# Varying a minibinder against isopropylmalate synthase

A phenylalanine stands out on the helical surface of this target, isopropylmalate synthase from an unclassified Solibacillus, in a site that also holds leucines, a valine, a methionine and two glutamates. The binder is a helical minibinder of 85 residues.

Target sequence, possibly one domain of the enzyme: MKGLHVMNKLEWFENFQSMDDRALQKFAKKEDLKFSIEEIQQLRLIFQNASLTWLFSGIPAAELKKAESLIGEKRLKKLRKIIGV

Starting binder: ESLTEELIDFIRELLRELDAEPAADLSDEEKAIQIRFLPRFINHISQTIAALEAAGGSGEIRRNIATLKILRERVIEHYIELVNN

Structure prediction before any mutation:
């Protein structure tokens, strides 16, 4: 059901950019997606050049590979399903 | 599909969700997200139009410009409604 909602993409995009690390950790946990604070900090570095284009064209392959190395394939698949990219 | 066509599809999906949920039914958090996001997104649409106008030429480009202008006006209308309610 959630994959049909552009508003879920917007919520994740804006919260990732506006929330502190602890708040973002708690937000992700609501979706059963557990990250350490260190992993969140590293994800911010990987995605630091995120643009609005990513919302409709997806995350570039280079950033996807880095994220997979950090959080593993299973968590990356779940994250991509939740945010629709 | 071109990046422009992906943007057009994304705007149409966004508008379907905006049309389905009146501003009066939004939580304060949902309103805050949309108020922060929509002006930046409208600006991105404008930048895309300007880039296409500079590229010039083809009937496909002219059609995409016309479509983006129509869709941008609808997103602007939603933003105005949001800030006035």
């Amino acid at each position: 059901m959630k994959g049909l909602h552009v508003m879920n993409k917007l919520e994740w995009f804006e919260n990732f950019q506006s929330m502190d690390d602890r708040a973002l950790q708690k937000f992700a946990k609501k979706e059963d997606l557990k990250f350490s604070i260190e992993e969140i900090q590293q994800l911010r570095l990987i995605f630091q050049n995120a643009s609005l284009t990513w919302l409709f064209s997806g995350i570039p392959a280079a950033e996807l590979k880095k994220a997979e190395s950090l959080i593993g394939e299973k968590r990356l698949k779940k994250l991509r399903k939740i945010i629709g990219v | 599909e071109s990046l422009t066509e992906e943007l057009i599809d994304f705007i149409r999906e966004l508008l379907r969700e905006l049309d389905a949920e009146p501003a009066a039914d939004l939580s304060d958090e949902e309103k805050a997200i949309q108020i922060r996001f929509l002006p930046r997104f409208i600006n991105h649409i404008s930048q895309t139009i300007a880039a296409l106008e500079a590229a010039g030429g083809s009937g496909e480009i002219r059609r995409n410009i016309a479509t983006l202008k129509i869709l941008r006006e609808r997103v602007i209308e939603h933003y105005i409604e949001l800030v006035n309610n």

Every structure and every effect on binding here comes from computation, not experiment. Each variant is made from, and compared with, the template, meaning the best design so far. All mutations are in the binder.

## F to M at position 37, F to R at position 41

Problem: Is the binder predicted to bind the target better with these helix 2 mutations?

Solution: No, far worse. In the template, F37 rests against target L10, E14, L52 and L55, while F41 grazes target L52. The variant cannot be placed reliably. Losing two rings and adding a charge beside leucines probably spoils the packing, though neither mutation is isolated.

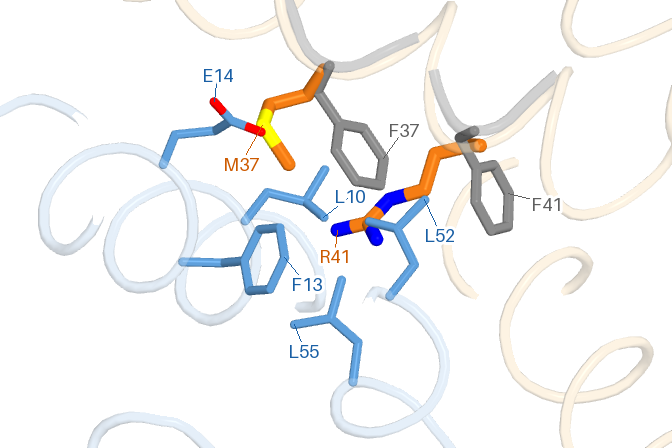
F to M at position 37 and F to R at position 41, laid onto the template's pose, with old side chains gray, new ones orange and target L10, F13, E14, L52 and L55 blue. Throughout, dashed lines are the polar contacts of just the one model drawn; the description keeps to bonds found in a majority of the models.

## L to R at position 14, E to F at position 29

Problem: Is this variant expected to be a stronger binder?

Solution: No, a far weaker one. Binder L14, in helix 1, touches target V6, and binder E29, in helix 2, lies near the like-charged target E11. No dependable pose emerges for the variant. A charge against the valine may cost more than easing the repulsion repays.

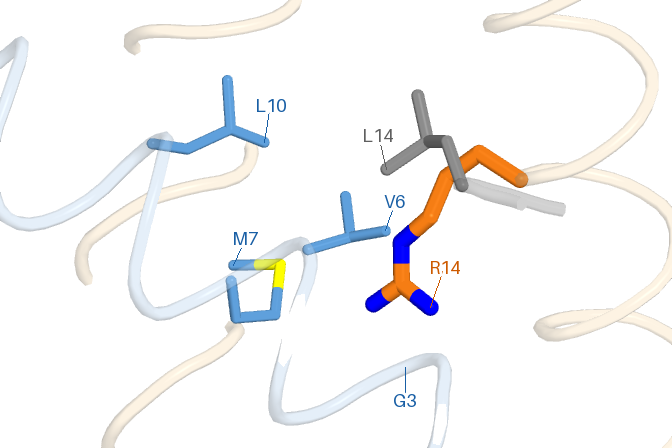
L to R at position 14, with target G3, V6, M7 and L10.

## I to V at position 33

Problem: Say whether I to V at position 33 raises predicted binding.

Solution: It doesn't; binding is about flat. In helix 2, I33 lies against target E11 and E14. Valine keeps both and adds target L10, so isoleucine's extra carbon seems dispensable. The template stays unchanged.

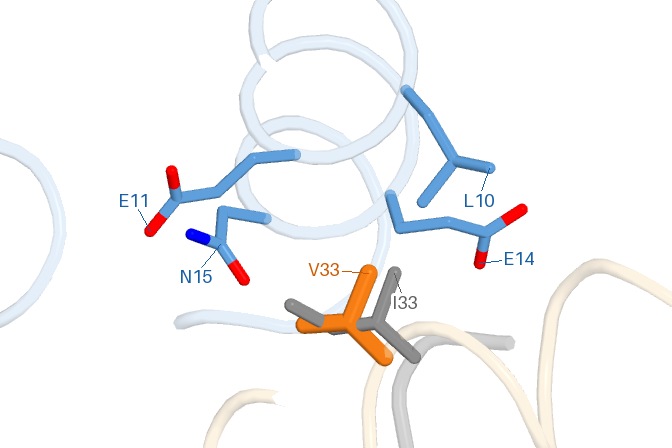
I to V at position 33, with target L10, E11, E14 and N15.

## E to F at position 17

Problem: If this helix 1 mutation were made, would modelled binding suffer?

Solution: Yes, it would. Binder E17 sits against target V6 and M7 and hydrogen-bonds to their backbone. Phenylalanine cannot make those bonds, which may explain why the variant has no trustworthy pose.

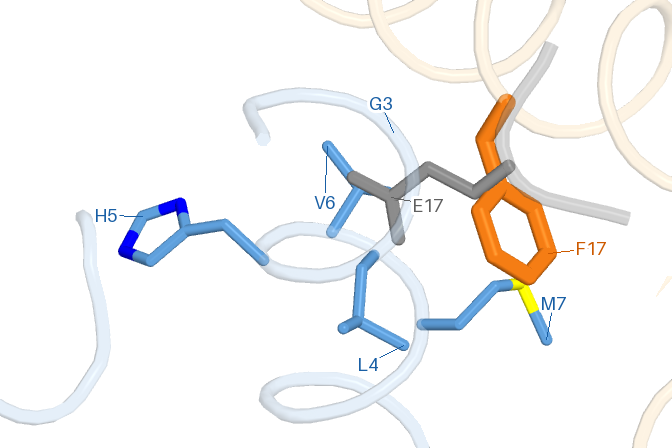
E to F at position 17, with target G3 through M7.

## F to R at position 37

Problem: Going by predicted binding, is F to R at position 37 something I'd regret ordering?

Solution: Probably; binding gets worse. The ring of F37 meets three target leucines as well as target E14, and the variant's placement is uncertain. Arginine could in principle pair with that glutamate, but the hydrophobic surroundings seem to matter more.

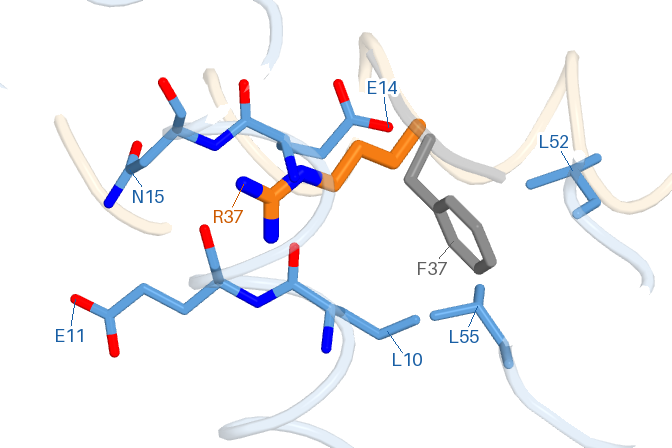
F to R at position 37, laid onto the template's pose, with target L10, E14, L52 and L55.

## F to Y at position 10

Problem: Does the modelled binder bind better with F to Y at position 10?

Solution: No, worse. In helix 1, F10 nestles among target V6, L55 and F56. Tyrosine adds only a hydroxyl, yet gives no reliable pose, suggesting that this greasy spot lacks room or a partner for a polar group.

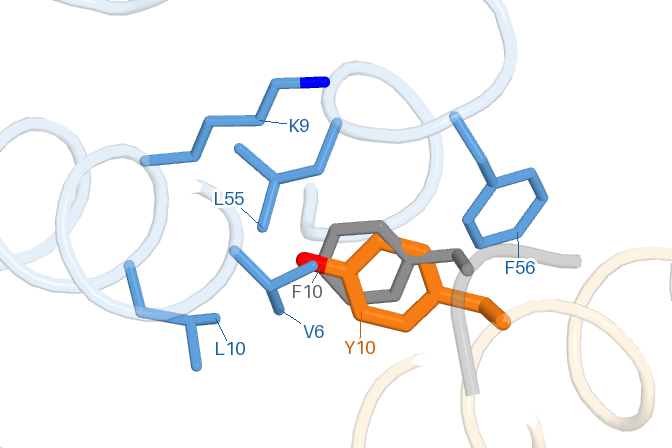
F to Y at position 10, with target V6, K9, L10, L55 and F56.

## E to H at position 6, E to K at position 17, R to S at position 40

Problem: Is this variant predicted to be a stronger binder?

Solution: No, it's a far weaker one. Binder E6, in helix 1, touches target S57; E17 bonds to the target backbone; and R40, in helix 2, forms a salt bridge with target E14. The variant's contacts are uncertain. Losing both polar anchors is a plausible cause, but the blame cannot be apportioned.

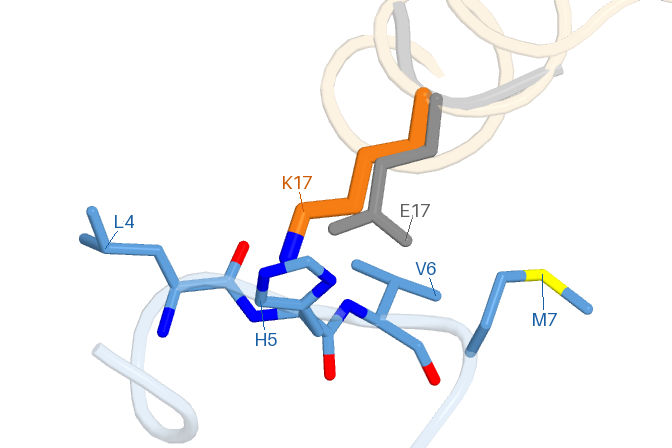
E to K at position 17, laid onto the template's pose, with target L4 through M7.

## F to I at position 10, L to I at position 14, R to E at position 40

Problem: Say whether these mutations raise computed binding.

Solution: They don't; they lower it. Binder F10 and L14 both cover target V6, and binder R40 pairs with target E14. The variant finds no convincing pose. Branched isoleucines may fit poorly, and the new glutamate may repel the target's.

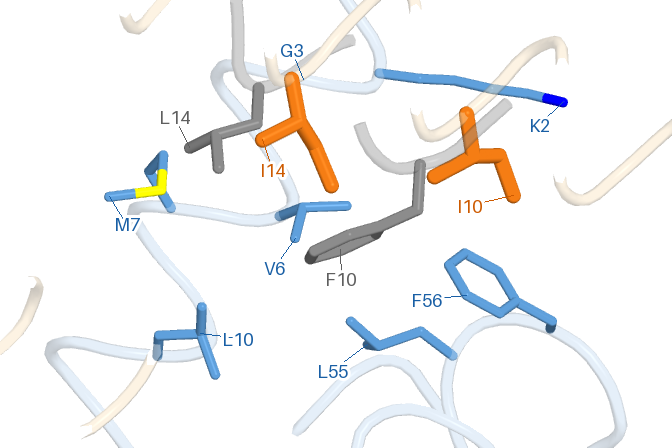
F to I at position 10 and L to I at position 14, with target V6, M7, L10, L55 and F56.

## L to F at position 7, E to Y at position 13, R to K at position 36

Problem: If these mutations were made, would predicted binding suffer?

Solution: Yes, it would. In helix 1, L7 contacts target F56 and E13 brushes target V6; in helix 2, R36 forms a salt bridge with target E14. Without a dependable pose for the variant, the contacts cannot show which mutation is responsible.

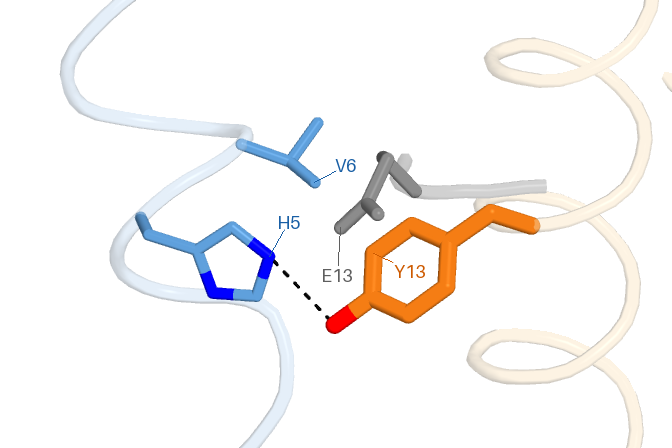
E to Y at position 13, with target H5 and V6.

## E to R at position 6

Problem: Is E to R at position 6 something I'd regret ordering?

Solution: No, it improves predicted binding. Where the glutamate only leans on target S57, arginine hydrogen-bonds to its backbone, and binder E13 also settles against target V6. A long hydrogen-bond donor plausibly suits a backbone carbonyl. This variant becomes the template.

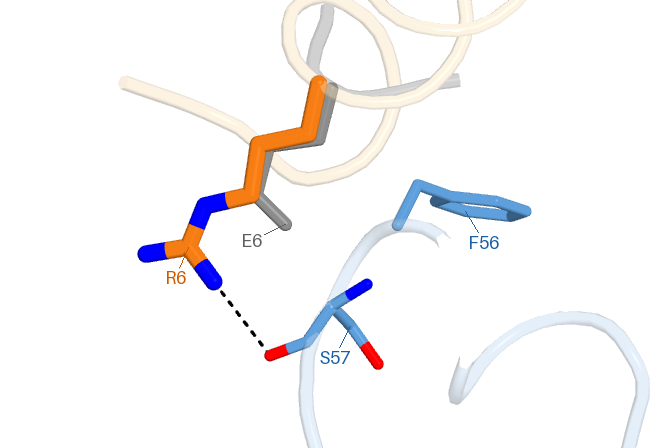
E to R at position 6, with target F56 and S57.

## E to Y at position 17, I to R at position 33, F to Y at position 37

Problem: Is the binder expected to bind better with these mutations?

Solution: No, about the same. Y17 gives up the glutamate's backbone bonds and lies against target G3, L4 and M7. R33 trades packing against target L10, E11 and E14 for contact with M7, a hydrogen bond to N8 and a salt bridge with E11. Y37 leaves the target leucines and hydrogen-bonds to target N15. Gains and losses appear to cancel, and the template stays.

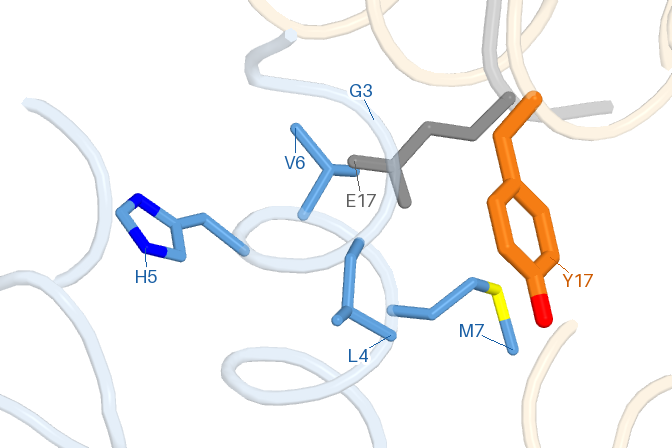
E to Y at position 17, with target G3 through M7.

## R to K at position 36

Problem: Is this variant modelled as a stronger binder?

Solution: No, it's a weaker one. Arginine forms a salt bridge with target E14, whereas lysine only skims target E14 and S18. Positive charge alone seems insufficient here; arginine's reach and broad tip probably matter.

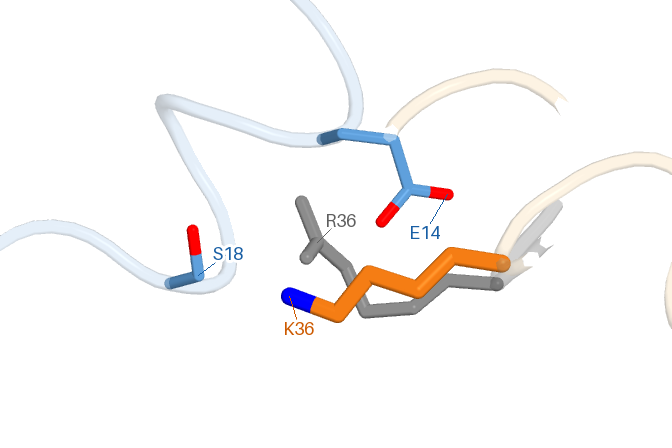
R to K at position 36, with target E14 and S18.

## R to D at position 36

Problem: Say whether R to D at position 36 raises predicted binding.

Solution: It doesn't; it lowers it. Aspartate puts a negative charge near target E14 where the salt bridge was. Since lysine also fares worse, the lost bridge is the likely common cause.

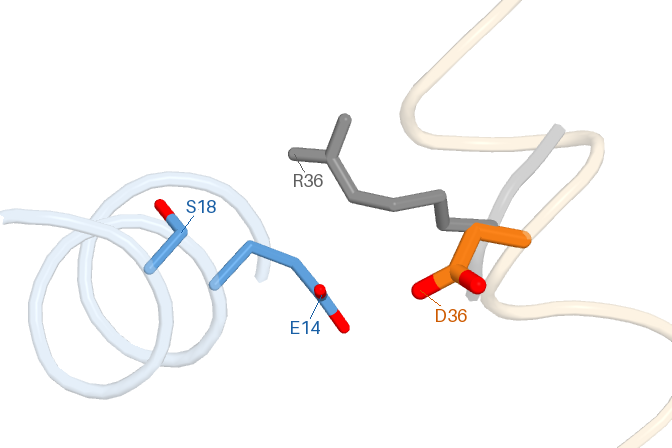
R to D at position 36, with target E14 and S18.

## E to S at position 1, T to V at position 4, A to Y at position 66

Problem: If these mutations were made, would computed binding suffer?

Solution: No, it would hold about steady. The positions lie in the opening loop, helix 1 and helix 3, respectively, and none makes lasting contact with the target before or after. The mutations are not kept.

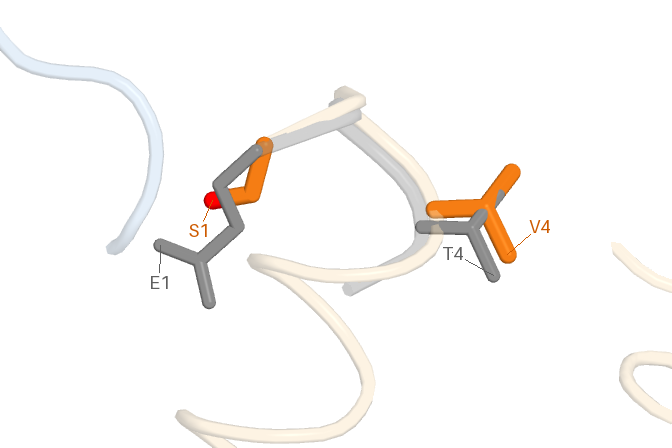
E to S at position 1 and T to V at position 4, with no target residue near enough to draw.

## R to H at position 6, E to I at position 17, I to H at position 33

Problem: Is this variant something I'd regret ordering?

Solution: Probably; predicted binding gets far worse. In the template, R6 bonds to the target backbone at S57, and E17 does so at H5, V6 and M7, while I33 touches target L10, E11 and E14. The variant has no reliable placement. Lost backbone bonds may contribute, though the three effects are not separated.

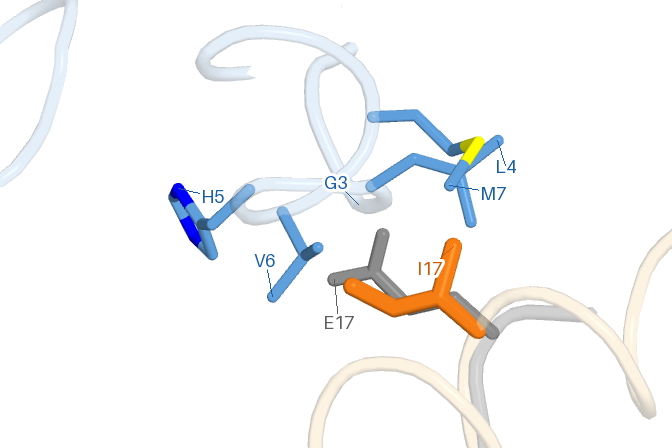
E to I at position 17, laid onto the template's pose, with target G3 through M7.

## L to M at position 3, E to W at position 29

Problem: Is the binder predicted to bind better with these mutations?

Solution: No, worse. In helix 1, M3 keeps the leucine's contact with target F56 and adds S57. Binder W29 removes the like charge near target E11 and lies against E11 and N15. These apparently helpful contacts do not explain the decline.

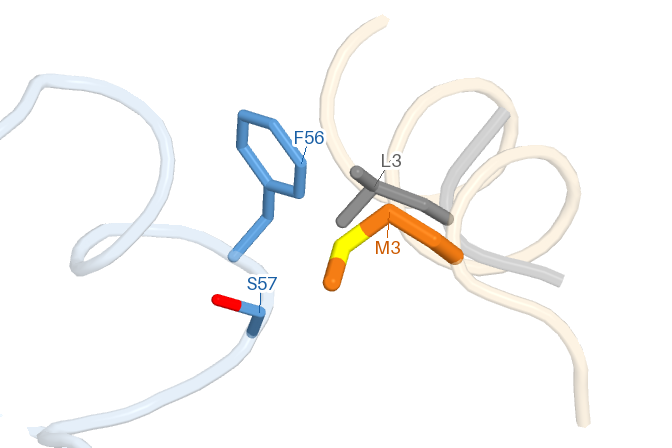
L to M at position 3, with target F56 and S57.

## L to F at position 7, E to K at position 30, I to V at position 33

Problem: Is this variant expected to be a stronger binder?

Solution: Yes, far stronger. F7 meets target F56, as the leucine does, but now ring to ring. Position 30, in helix 2, has no lasting target contact either way, and V33 retains only target E11.

Elsewhere, binder L14 gains target M7 and L10, binder R36 adds packing against target E14, and binder E29 no longer sits near target E11, though binder F37 loses target L52 and L55. Aromatic packing may help, as may a less acidic helix 2 near the target's glutamates, but this variant cannot separate them. All three mutations enter the template.

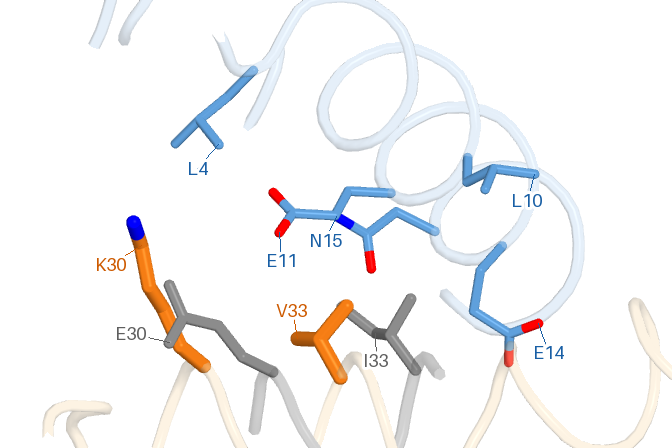
I to V at position 33 and E to K at position 30, with target L4, L10, E11, E14 and N15.

## E to Q at position 1, R to K at position 40

Problem: Say whether these mutations raise modelled binding.

Solution: They do. Position 1 still makes no lasting target contact. K40 keeps the arginine's salt bridge with target E14 but drops its hydrogen bond to target Q17, while binder V33 gains contact with E14. The contacts offer no clear explanation, and both mutations pass into the template.

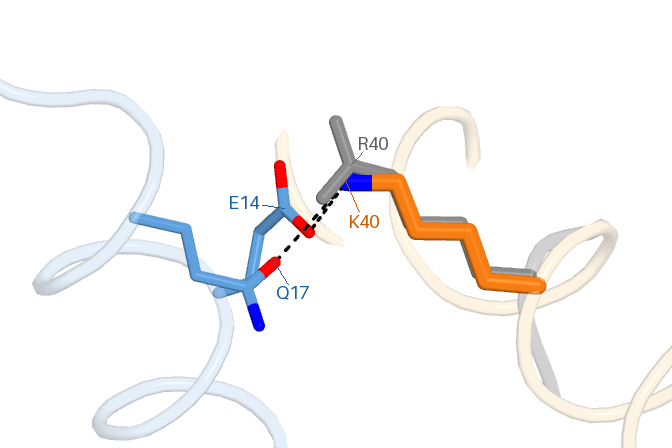
R to K at position 40, with target E14 and Q17.

## F to L at position 7

Problem: If F to L at position 7 were made, would predicted binding suffer?

Solution: Yes, it would. Both side chains touch target F56. With leucine, binder F37 regains target L52 and L55 and binder H44 reaches target F56, but binder L14 loses target L10 and binder E17 packs less against target G3 and H5. This reversal isolates a benefit of F7 in this template, perhaps through how it seats helix 1. F7 stays.

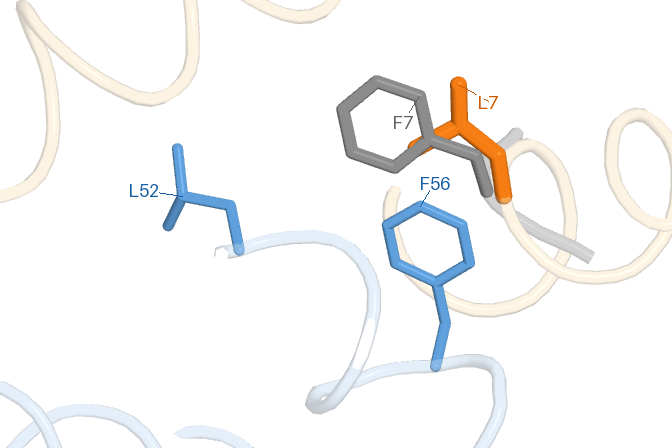
F to L at position 7, with target L52 and F56.

## The best design and what the target wants

The best design is predicted to bind far better than the start. It carries E to Q at position 1, E to R at position 6, L to F at position 7, E to K at position 30, I to V at position 33 and R to K at position 40.

Final binder: QSLTERFIDFIRELLRELDAEPAADLSDEKKAVQIRFLPKFINHISQTIAALEAAGGSGEIRRNIATLKILRERVIEHYIELVNN

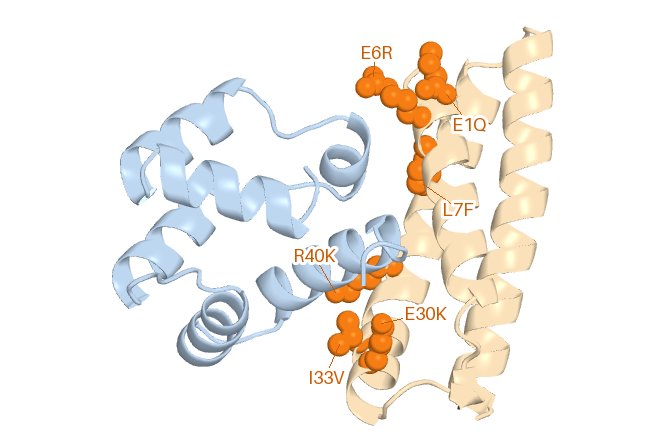
The final complex, with the target pale blue, the binder pale orange and side chains that differ from the start as orange spheres.

The predictions favor a hydrophobic center on the binder: phenylalanine at position 7 against target F56, phenylalanine at 10 among target V6, L10, L55 and F56, and an aromatic ring at 37. Binder L3, L14 and F41 extend this surface, though none is varied alone, and either valine or isoleucine serves at 33.

Around that center they favor glutamate at 17 for the backbone of target H5 to M7, and arginine at 36 with a positive side chain at 40 for target E14. Arginine is preferred to glutamate at 6, although its bond to target S57 is not among the final contacts.

They disfavor tyrosine at 10, phenylalanine at 17, lysine or aspartate at 36 and arginine at 37. Giving up binder E17 is tolerated only in a variant that makes new polar contacts elsewhere, and extra contacts alone do not guarantee better predicted binding.